The target is shikimate kinase from Clostridia.

Target sequence: MKNIILCGFMGCGKTTVGENLKKKSGMNLIDTDAYIEETEGMTISKIFEKYGESYFRDLEYKACKELSKKSGIIISTGGGALTFQRNVDVLKENGTIVLIDVPLEVLKERLKNDTTRPLLQRPDKDKAMKELYEKRMPLYKNASDVVINGDNSPLKVASDILNAVK

Starting binder sequence: METKKQRAQRIIADYLLNAVGFDDDKVARFLADFPTFDQLRKLTKKLAGSPLKGGVSEEDIEAVVN

Computed backbone of the complex, before any changes:
């Protein structure tokens, strides 16, 4: 059974959708960032501090390769992982990349009261969010095998993903 | 008014979001590991050799590290 790789912009519900996918399918859910932190024994922030971005990106590629050797798992990718073609290529070898596509205005509404996100604590947050969305979403669409409407409940989104990958 | 600490946080956040490609909640978790200005300043100095995509200016970086 091929892996399911989850992709989406911030606020798309990737974590909650992943948990619902696990419940519905019985498949194990693995987060690439958590996997890296576990195998390295340190947080990503400490990896960046000690070794820099390039070193982290090599660890991320290694994680993608290792996880792609598994079958029948759900892989929730860390932010930025699927903007690198080598990660996309290796994950597609044994998996289906699913983009949870949510319109920007829906994402803005979902996140409007979130006080924990640095991007959203700026006076220019709408412009910054729009620019980031317009930069990332074409890369995510290009990387994905399947695009699912994420403007639905996480349970509905999870069901739609399972139907589309079968 | 933006403090030096807040400026360092913004510079690092902009780098992580725009050049590295992290999502915003991961940026928040990342920054939590550097609660002091001195830690943020040292990190900003290490990142100064990286591409400055996403609108982070060299003047902003110099204001933090110097």
């Amino acid at each position: 059974m091929k892996n399911i790789i989850l992709c989406g912009f911030m606020g798309c519900g990737k974590t909650t959708v992943g948990e619902n996918l696990k419940k519905k399918s019985g498949m194990n859910l693995i987060d690439t960032d958590a996997y890296i932190e576990e195998t390295e024994g340190m947080t990503i922030s400490k990896i960046f501090e000690k070794y820099g971005e390039s070193y982290f990106r090599d660890l991320e590629y290694k994680a993608c390769k290792e996880l792609s050797k598994k079958s029948g798992i759900i892989i929730s990718t860390g932010g930025g992982a699927l903007t690198f073609q080598r990660n996309v290529d290796v994950l597609k070898e044994n998996g289906t990349i699913v983009l949870i596509d949510v319109p920007l205005e829906v994402l803005k509404e979902r996140l409007k009261n979130d006080t924990t996100r640095p991007l959203l604590q700026r006076p220019d947050k709408d412009k910054a969010m729009k620019e980031l969305y317009e930069k990332r979403m074409p890369l995510y669409k290009n990387a994905s095998d399947v695009v699912i409407n994420g403007d639905n409940s996480p349970l509905k989104v999870a069901s739609d993903i399972l139907n589309a990958v079968k | 008014m933006e403090t030096k600490k807040q400026r360092a946080q913004r510079i690092i956040a902009d780098y992580l979001l725009n050049a590295v490609g992290f999502d915003d909640d991961k940026v928040a978790r990342f920054l939590a590991d550097f609660p002091t200005f001195d830690q943020l300043r040292k990190l900003t100095k290490k990142l100064a050799g990286s591409p400055l995509k996403g609108g982070v200016s060299e003047e902003d970086i110099e204001a933090v590290v110097n």

All structures and outcomes here are computed predictions, not measurements.

Does the binder variant L17→Q + F22→V + F30→L retain, exceed or fall short of the binding of the incumbent (the best design so far, initially the starting binder)?

Prediction: It falls short. The binder's F22 nestles against target I44, F48 and F56, whereas valine only grazes the site. Binder L30 also loses target F48, and the pose shifts. The aromatic rings probably fill this hydrophobic patch better, though no mutation is isolated.

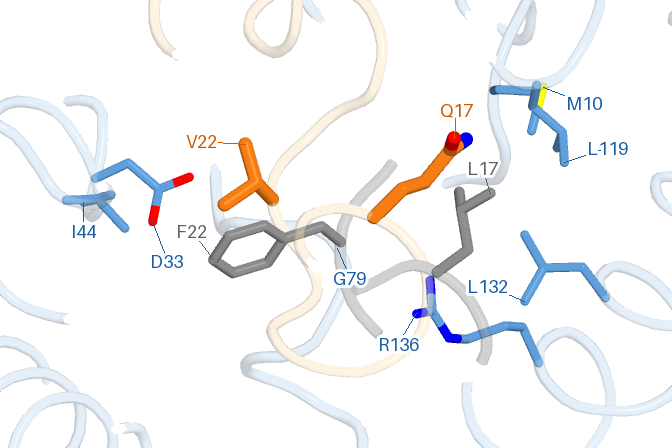
F22→V and L17→Q, with old side chains gray, new ones orange and target residues, including I44, L119 and R136, blue. In every panel, a dashed line is a polar contact in that particular model; the text goes by what most predictions agree on, which may be fewer bonds.

After V20→E + D23→S + K46→T, does binding go down?

Prediction: Yes, sharply, and no reliable pose emerges. Binder V20 lies against target F48 and E53, so glutamate would put a negative charge beside a nonpolar ring and another acid, a plausible cause.

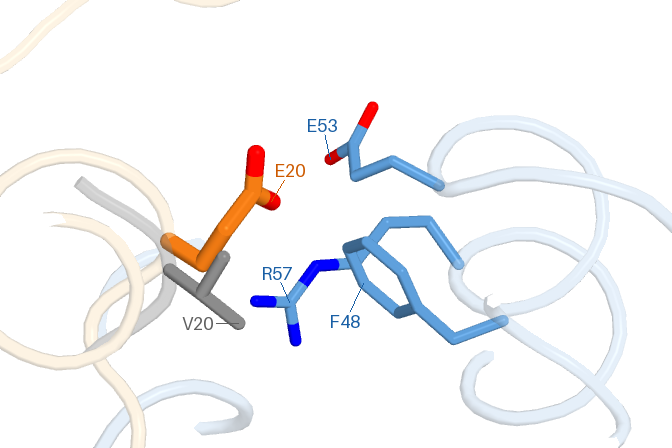
V20→E beside target F48, E53 and R57.

Does G21→N + K26→E + F34→Y gain or lose affinity compared with the incumbent?

Prediction: It gains affinity and becomes the incumbent. Binder Y34, with its added hydroxyl, hydrogen-bonds to target E49, while binder N21 keeps the backbone bond to target G80. Binder E26 gives up a salt bridge and faces like charge at target D33, but bonds to the target's G79 backbone. Binder D23 also gains a salt bridge to target K14. Together, the new bonds may outweigh the repulsion.

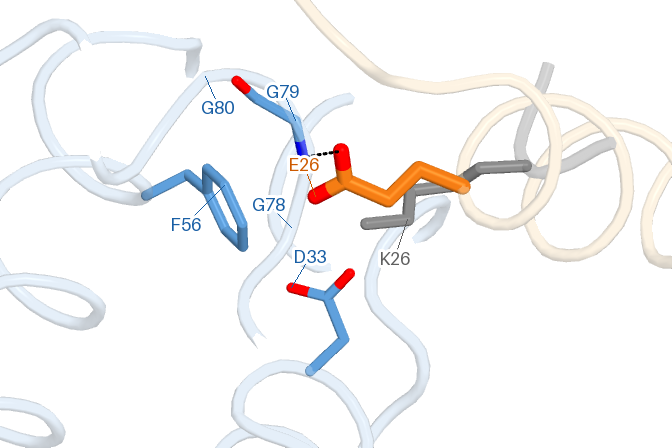
K26→E beside target D33, G78 and G79.

Does R29→V + F30→T + K46→R retain, exceed or fall short of the incumbent's binding?

Prediction: It falls far short, with no dependable placement on the target. Valine cannot keep binder R29's salt bridges to target D31 and E37, and threonine lacks the ring that covers target S45 and F48. Either loss could matter.

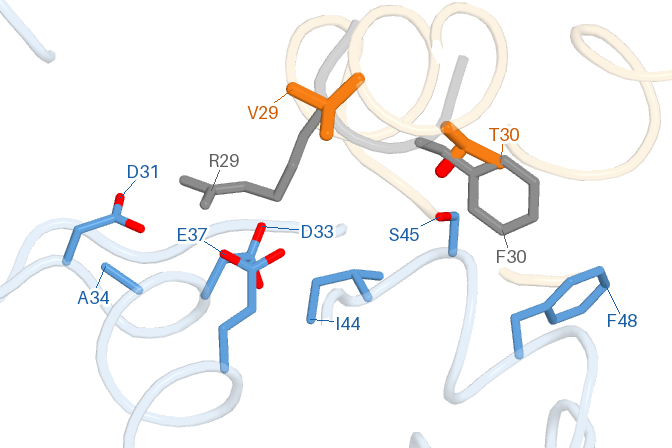
R29→V and F30→T near target D31, E37, S45 and F48.

After N18→W + G54→A + V56→A, does binding go down?

Prediction: No, it goes up, and all three mutations are kept. Binder W18 preserves the backbone bond to target K135 and spreads its broad ring over target R122, A128 and L132. That added packing is a likely contributor, although the alanines, which make no stable target contact, may help indirectly.

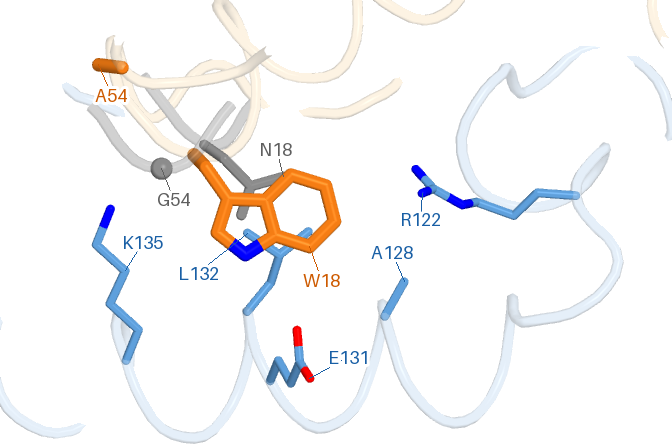
N18→W and G54→A, with target R122, A128, L132 and K135.

Does P51→A gain or lose affinity compared with the incumbent?

Prediction: It gains affinity and is carried forward. Neither residue makes lasting contact with the target, so the interface offers no explanation. Alanine may steady the binder's third helix by supplying the backbone NH that proline lacks.

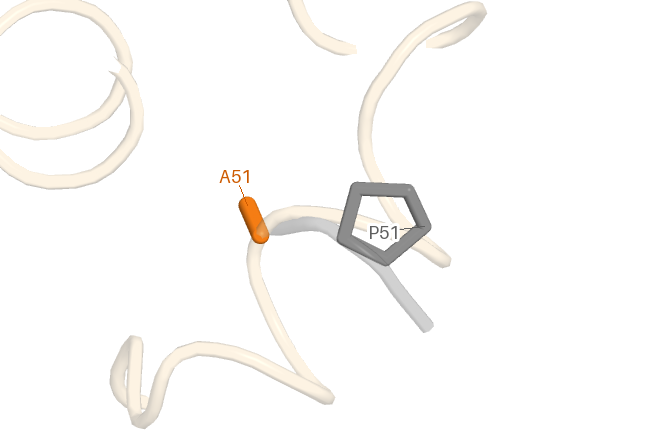
P51→A, with the old binder laid onto the new pose and no target residue close enough to draw.

Does L43→H retain, exceed or fall short of the incumbent's binding?

Prediction: It falls far short. Leucine, on the binder's third helix, rests against target E49, which histidine hardly reaches. Binder Y34 also loses its bond to the target's S45 backbone, suggesting that leucine helps hold this edge of the interface in place.

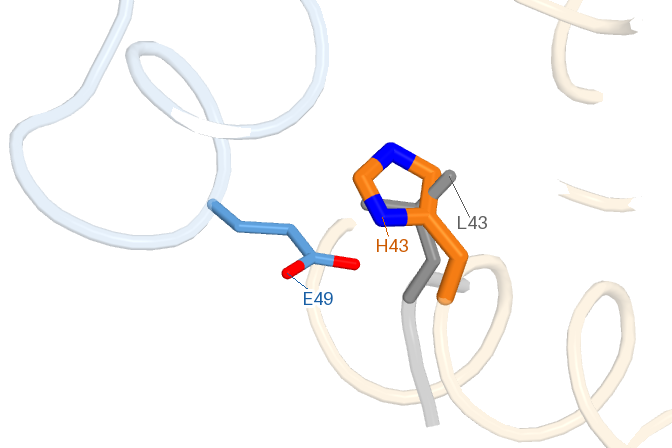
L43→H beside target E49.

After N21→H, does binding go down?

Prediction: Yes, it does. This binder loop residue keeps its backbone bond to target G80 but trades a hydrogen bond with target K135 for bonds to target T83 and R136. The contacts alone do not explain the decline, though the smaller asparagine may fit better.

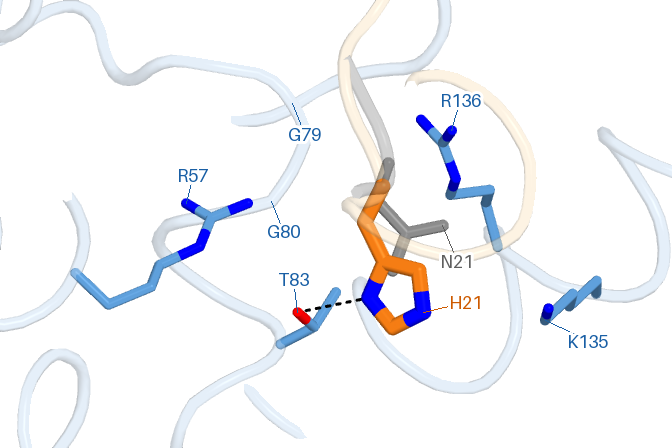
N21→H among target G80, T83, K135 and R136.

Does W18→Q + N21→H + A28→I gain or lose affinity compared with the incumbent?

Prediction: It loses a great deal. Glutamine forfeits tryptophan's packing on target R122, A128 and L132, binder residue 28 moves from target P118 to R117, and the pose shifts. Histidine alone costs less, so the other mutations probably add to the damage.

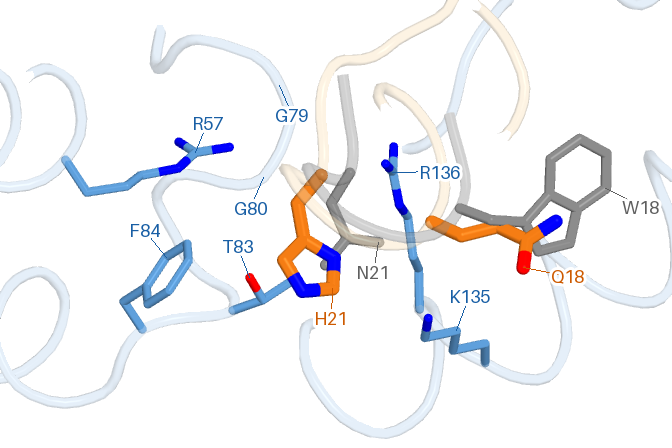
N21→H and W18→Q near target G80, T83 and K135.

Does V20→A + N21→G + E26→R retain, exceed or fall short of the incumbent's binding?

Prediction: It falls short. Arginine forms salt bridges with target D33 and E60 but approaches the target's positive R57, while glycine loses the hydrogen bonds to target G80 and K135. The new charge pairs apparently cannot offset the accompanying changes.

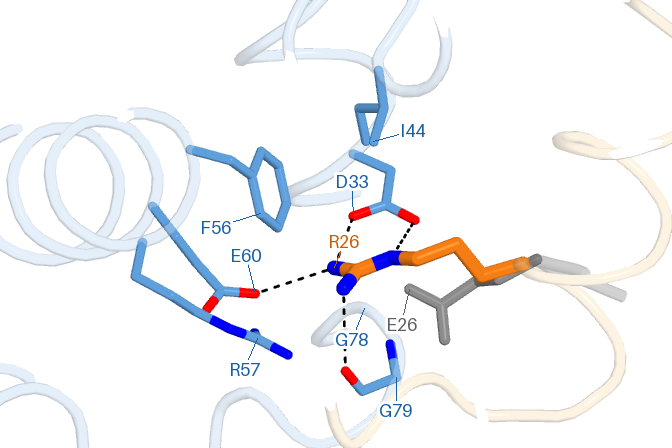
E26→R among target D33, R57 and E60.

After V20→A + F22→M + E26→R, does binding go down?

Prediction: Yes, it drops. Arginine meets the same mixture of charges, and alanine loses target E53. Methionine keeps target F48 but not I44 or F56, which suggests that a flexible chain fills this patch less well than a ring.

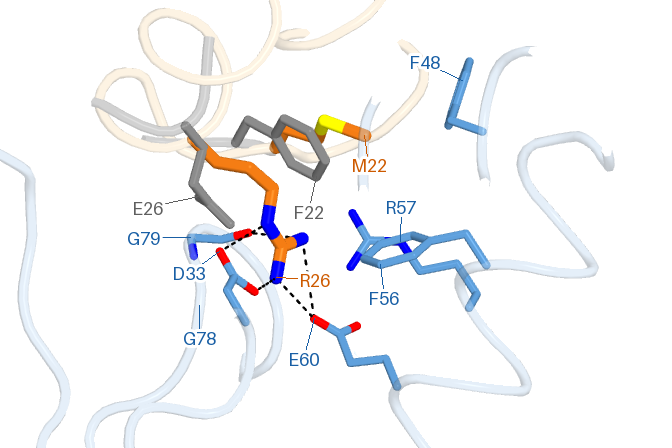
E26→R and F22→M near target D33, F48, F56 and E60.

Does D14→Y + N21→R + R29→E gain or lose affinity compared with the incumbent?

Prediction: It loses heavily. Salt bridges disappear between binder D14 and target R122 and between binder R29 and target E37, and the binder loop loses its backbone bond to target G80. Tyrosine's new packing on target P118 and L119 seems poor compensation.

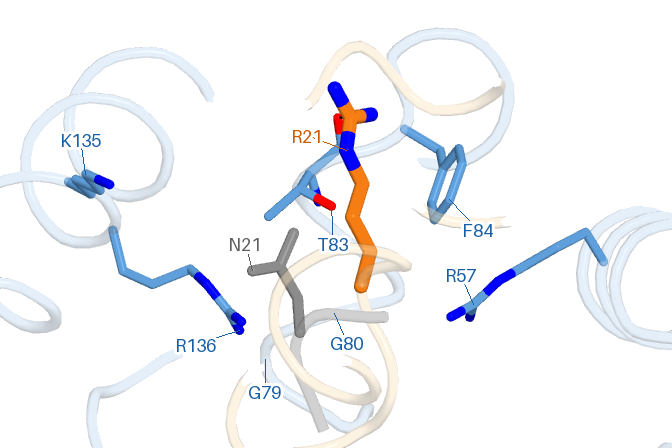
N21→R among target R57, G80 and T83.

Does V27→A + F30→D + Y34→Q retain, exceed or fall short of the incumbent's binding?

Prediction: It falls far short, and its pose is uncertain. In the incumbent, V27 touches target P118, while the binder's F30 and Y34 cover target S45, F48 and E49. Replacing both rings with smaller polar groups probably undoes much of that fit.

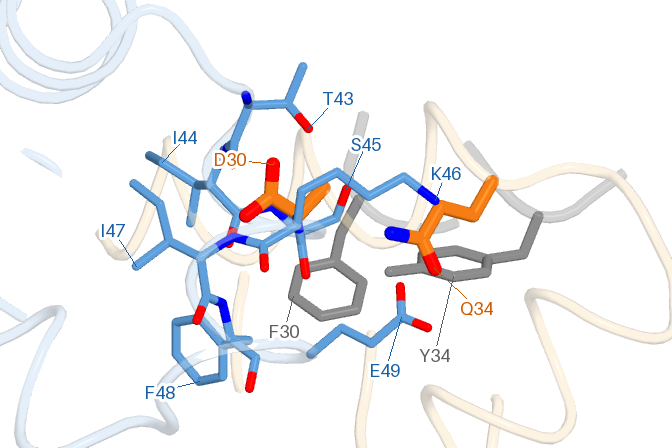
F30→D and Y34→Q, laid onto the earlier design's pose, near target S45, F48 and E49.

After L16→I + V20→M + E26→W, does binding go down?

Prediction: Yes, steeply. Tryptophan reaches target I44, F48 and F56, but hydrogen bonds to the target backbone at G79 and G80 vanish. Binder F22 already uses that patch, so another large ring may crowd the loop.

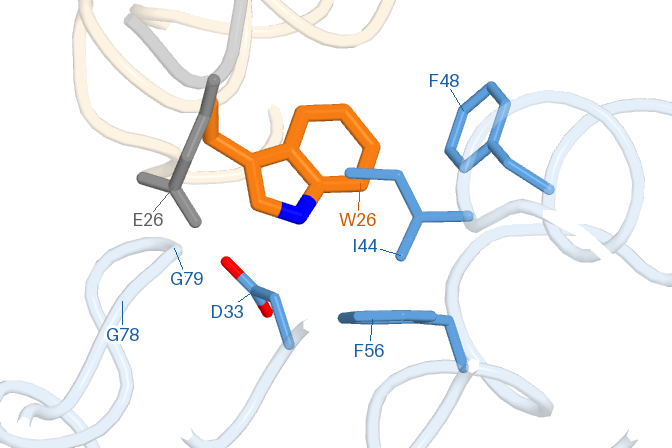
E26→W among target I44, F48, F56 and G79.

Does Y15→W + V20→L + F30→L gain or lose affinity compared with the incumbent?

Prediction: It loses substantially. Binder residue 15 gives up its hydrogen bond to target E53, residue 20 its packing on target F48, and residue 30 its contact with target S45. Shape and hydrogen bonding appear to matter beyond simple hydrophobicity.

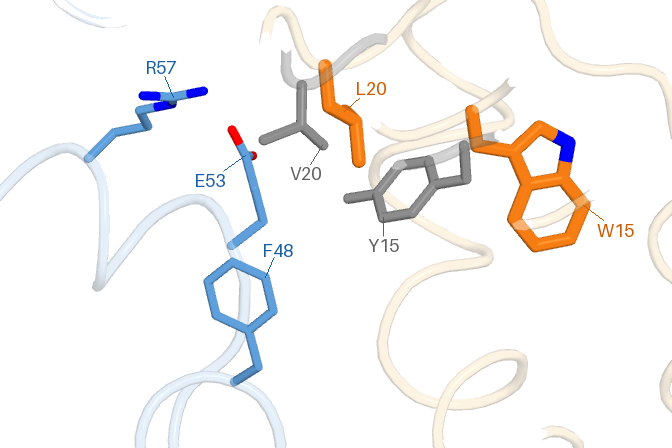
V20→L and Y15→W beside target F48, E53 and R57.

Does L17→F + N21→G + D33→E retain, exceed or fall short of the incumbent's binding?

Prediction: It falls far short. Phenylalanine adds packing on target R136, but glycine drops the bonds to target G80 and K135, and the longer glutamate no longer hydrogen-bonds to target T43 and S45. These polar losses may dominate.

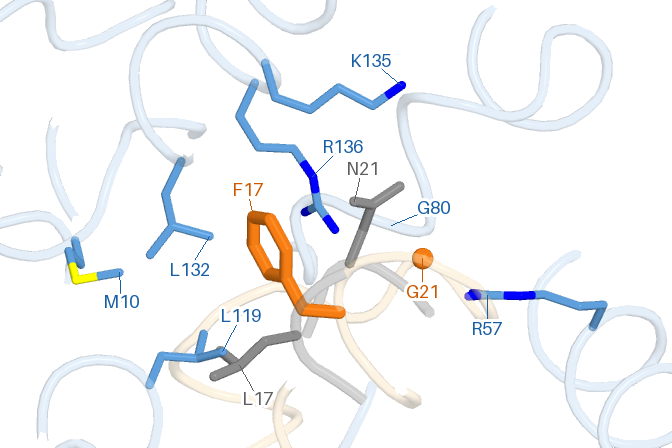
L17→F and N21→G near target G80, L119, L132 and R136.

After D24→M, does binding go down?

Prediction: No, it stays about level, and the incumbent stands. On the binder's second helix, methionine exchanges a salt bridge with target R117 for packing on target L119 and L120, apparently an even trade.

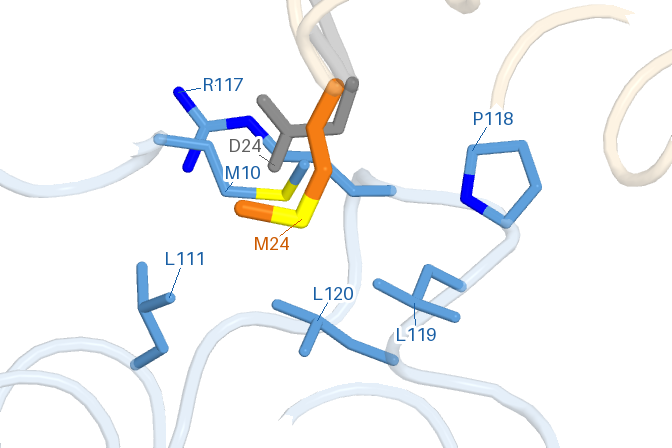
D24→M among target M10, R117, L119 and L120.

Which design is best overall?

Prediction: The last incumbent, expected to bind far better than the start, carries N18→W + G21→N + K26→E + F34→Y + P51→A + G54→A + V56→A.

Final binder sequence: METKKQRAQRIIADYLLWAVNFDDDEVARFLADYPTFDQLRKLTKKLAGSALKAGASEEDIEAVVN

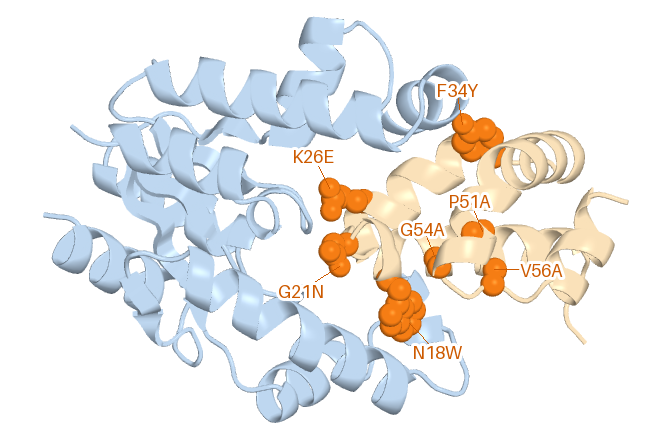
The final complex, with the target pale blue, the binder pale orange and side chains that differ from the start as orange spheres.

What does this target want from a binder?

The predictions favor aromatic side chains at several binder positions: W18 against target A128 and L132, F22 against target I44, F48 and F56, and F30 and Y34 along the target helix bearing S45. They also favor a compact valine at binder position 20, asparagine at 21 by target G80, and polar links from binder D14, Y15, D23, R29 and D33. Most of these preferences are inferred from grouped mutations. Single mutations support only N21 and L43 over histidine and A51 over proline, and show that position 24 accepts aspartate or methionine.

The predictions argue against shrinking the aromatic anchors, putting charge at binder positions 20 or 30, or adding bulk at 21 or 26. Extra packing or salt bridges seem a poor bargain when hydrogen bonds to the target's G78–G80 loop are lost in return.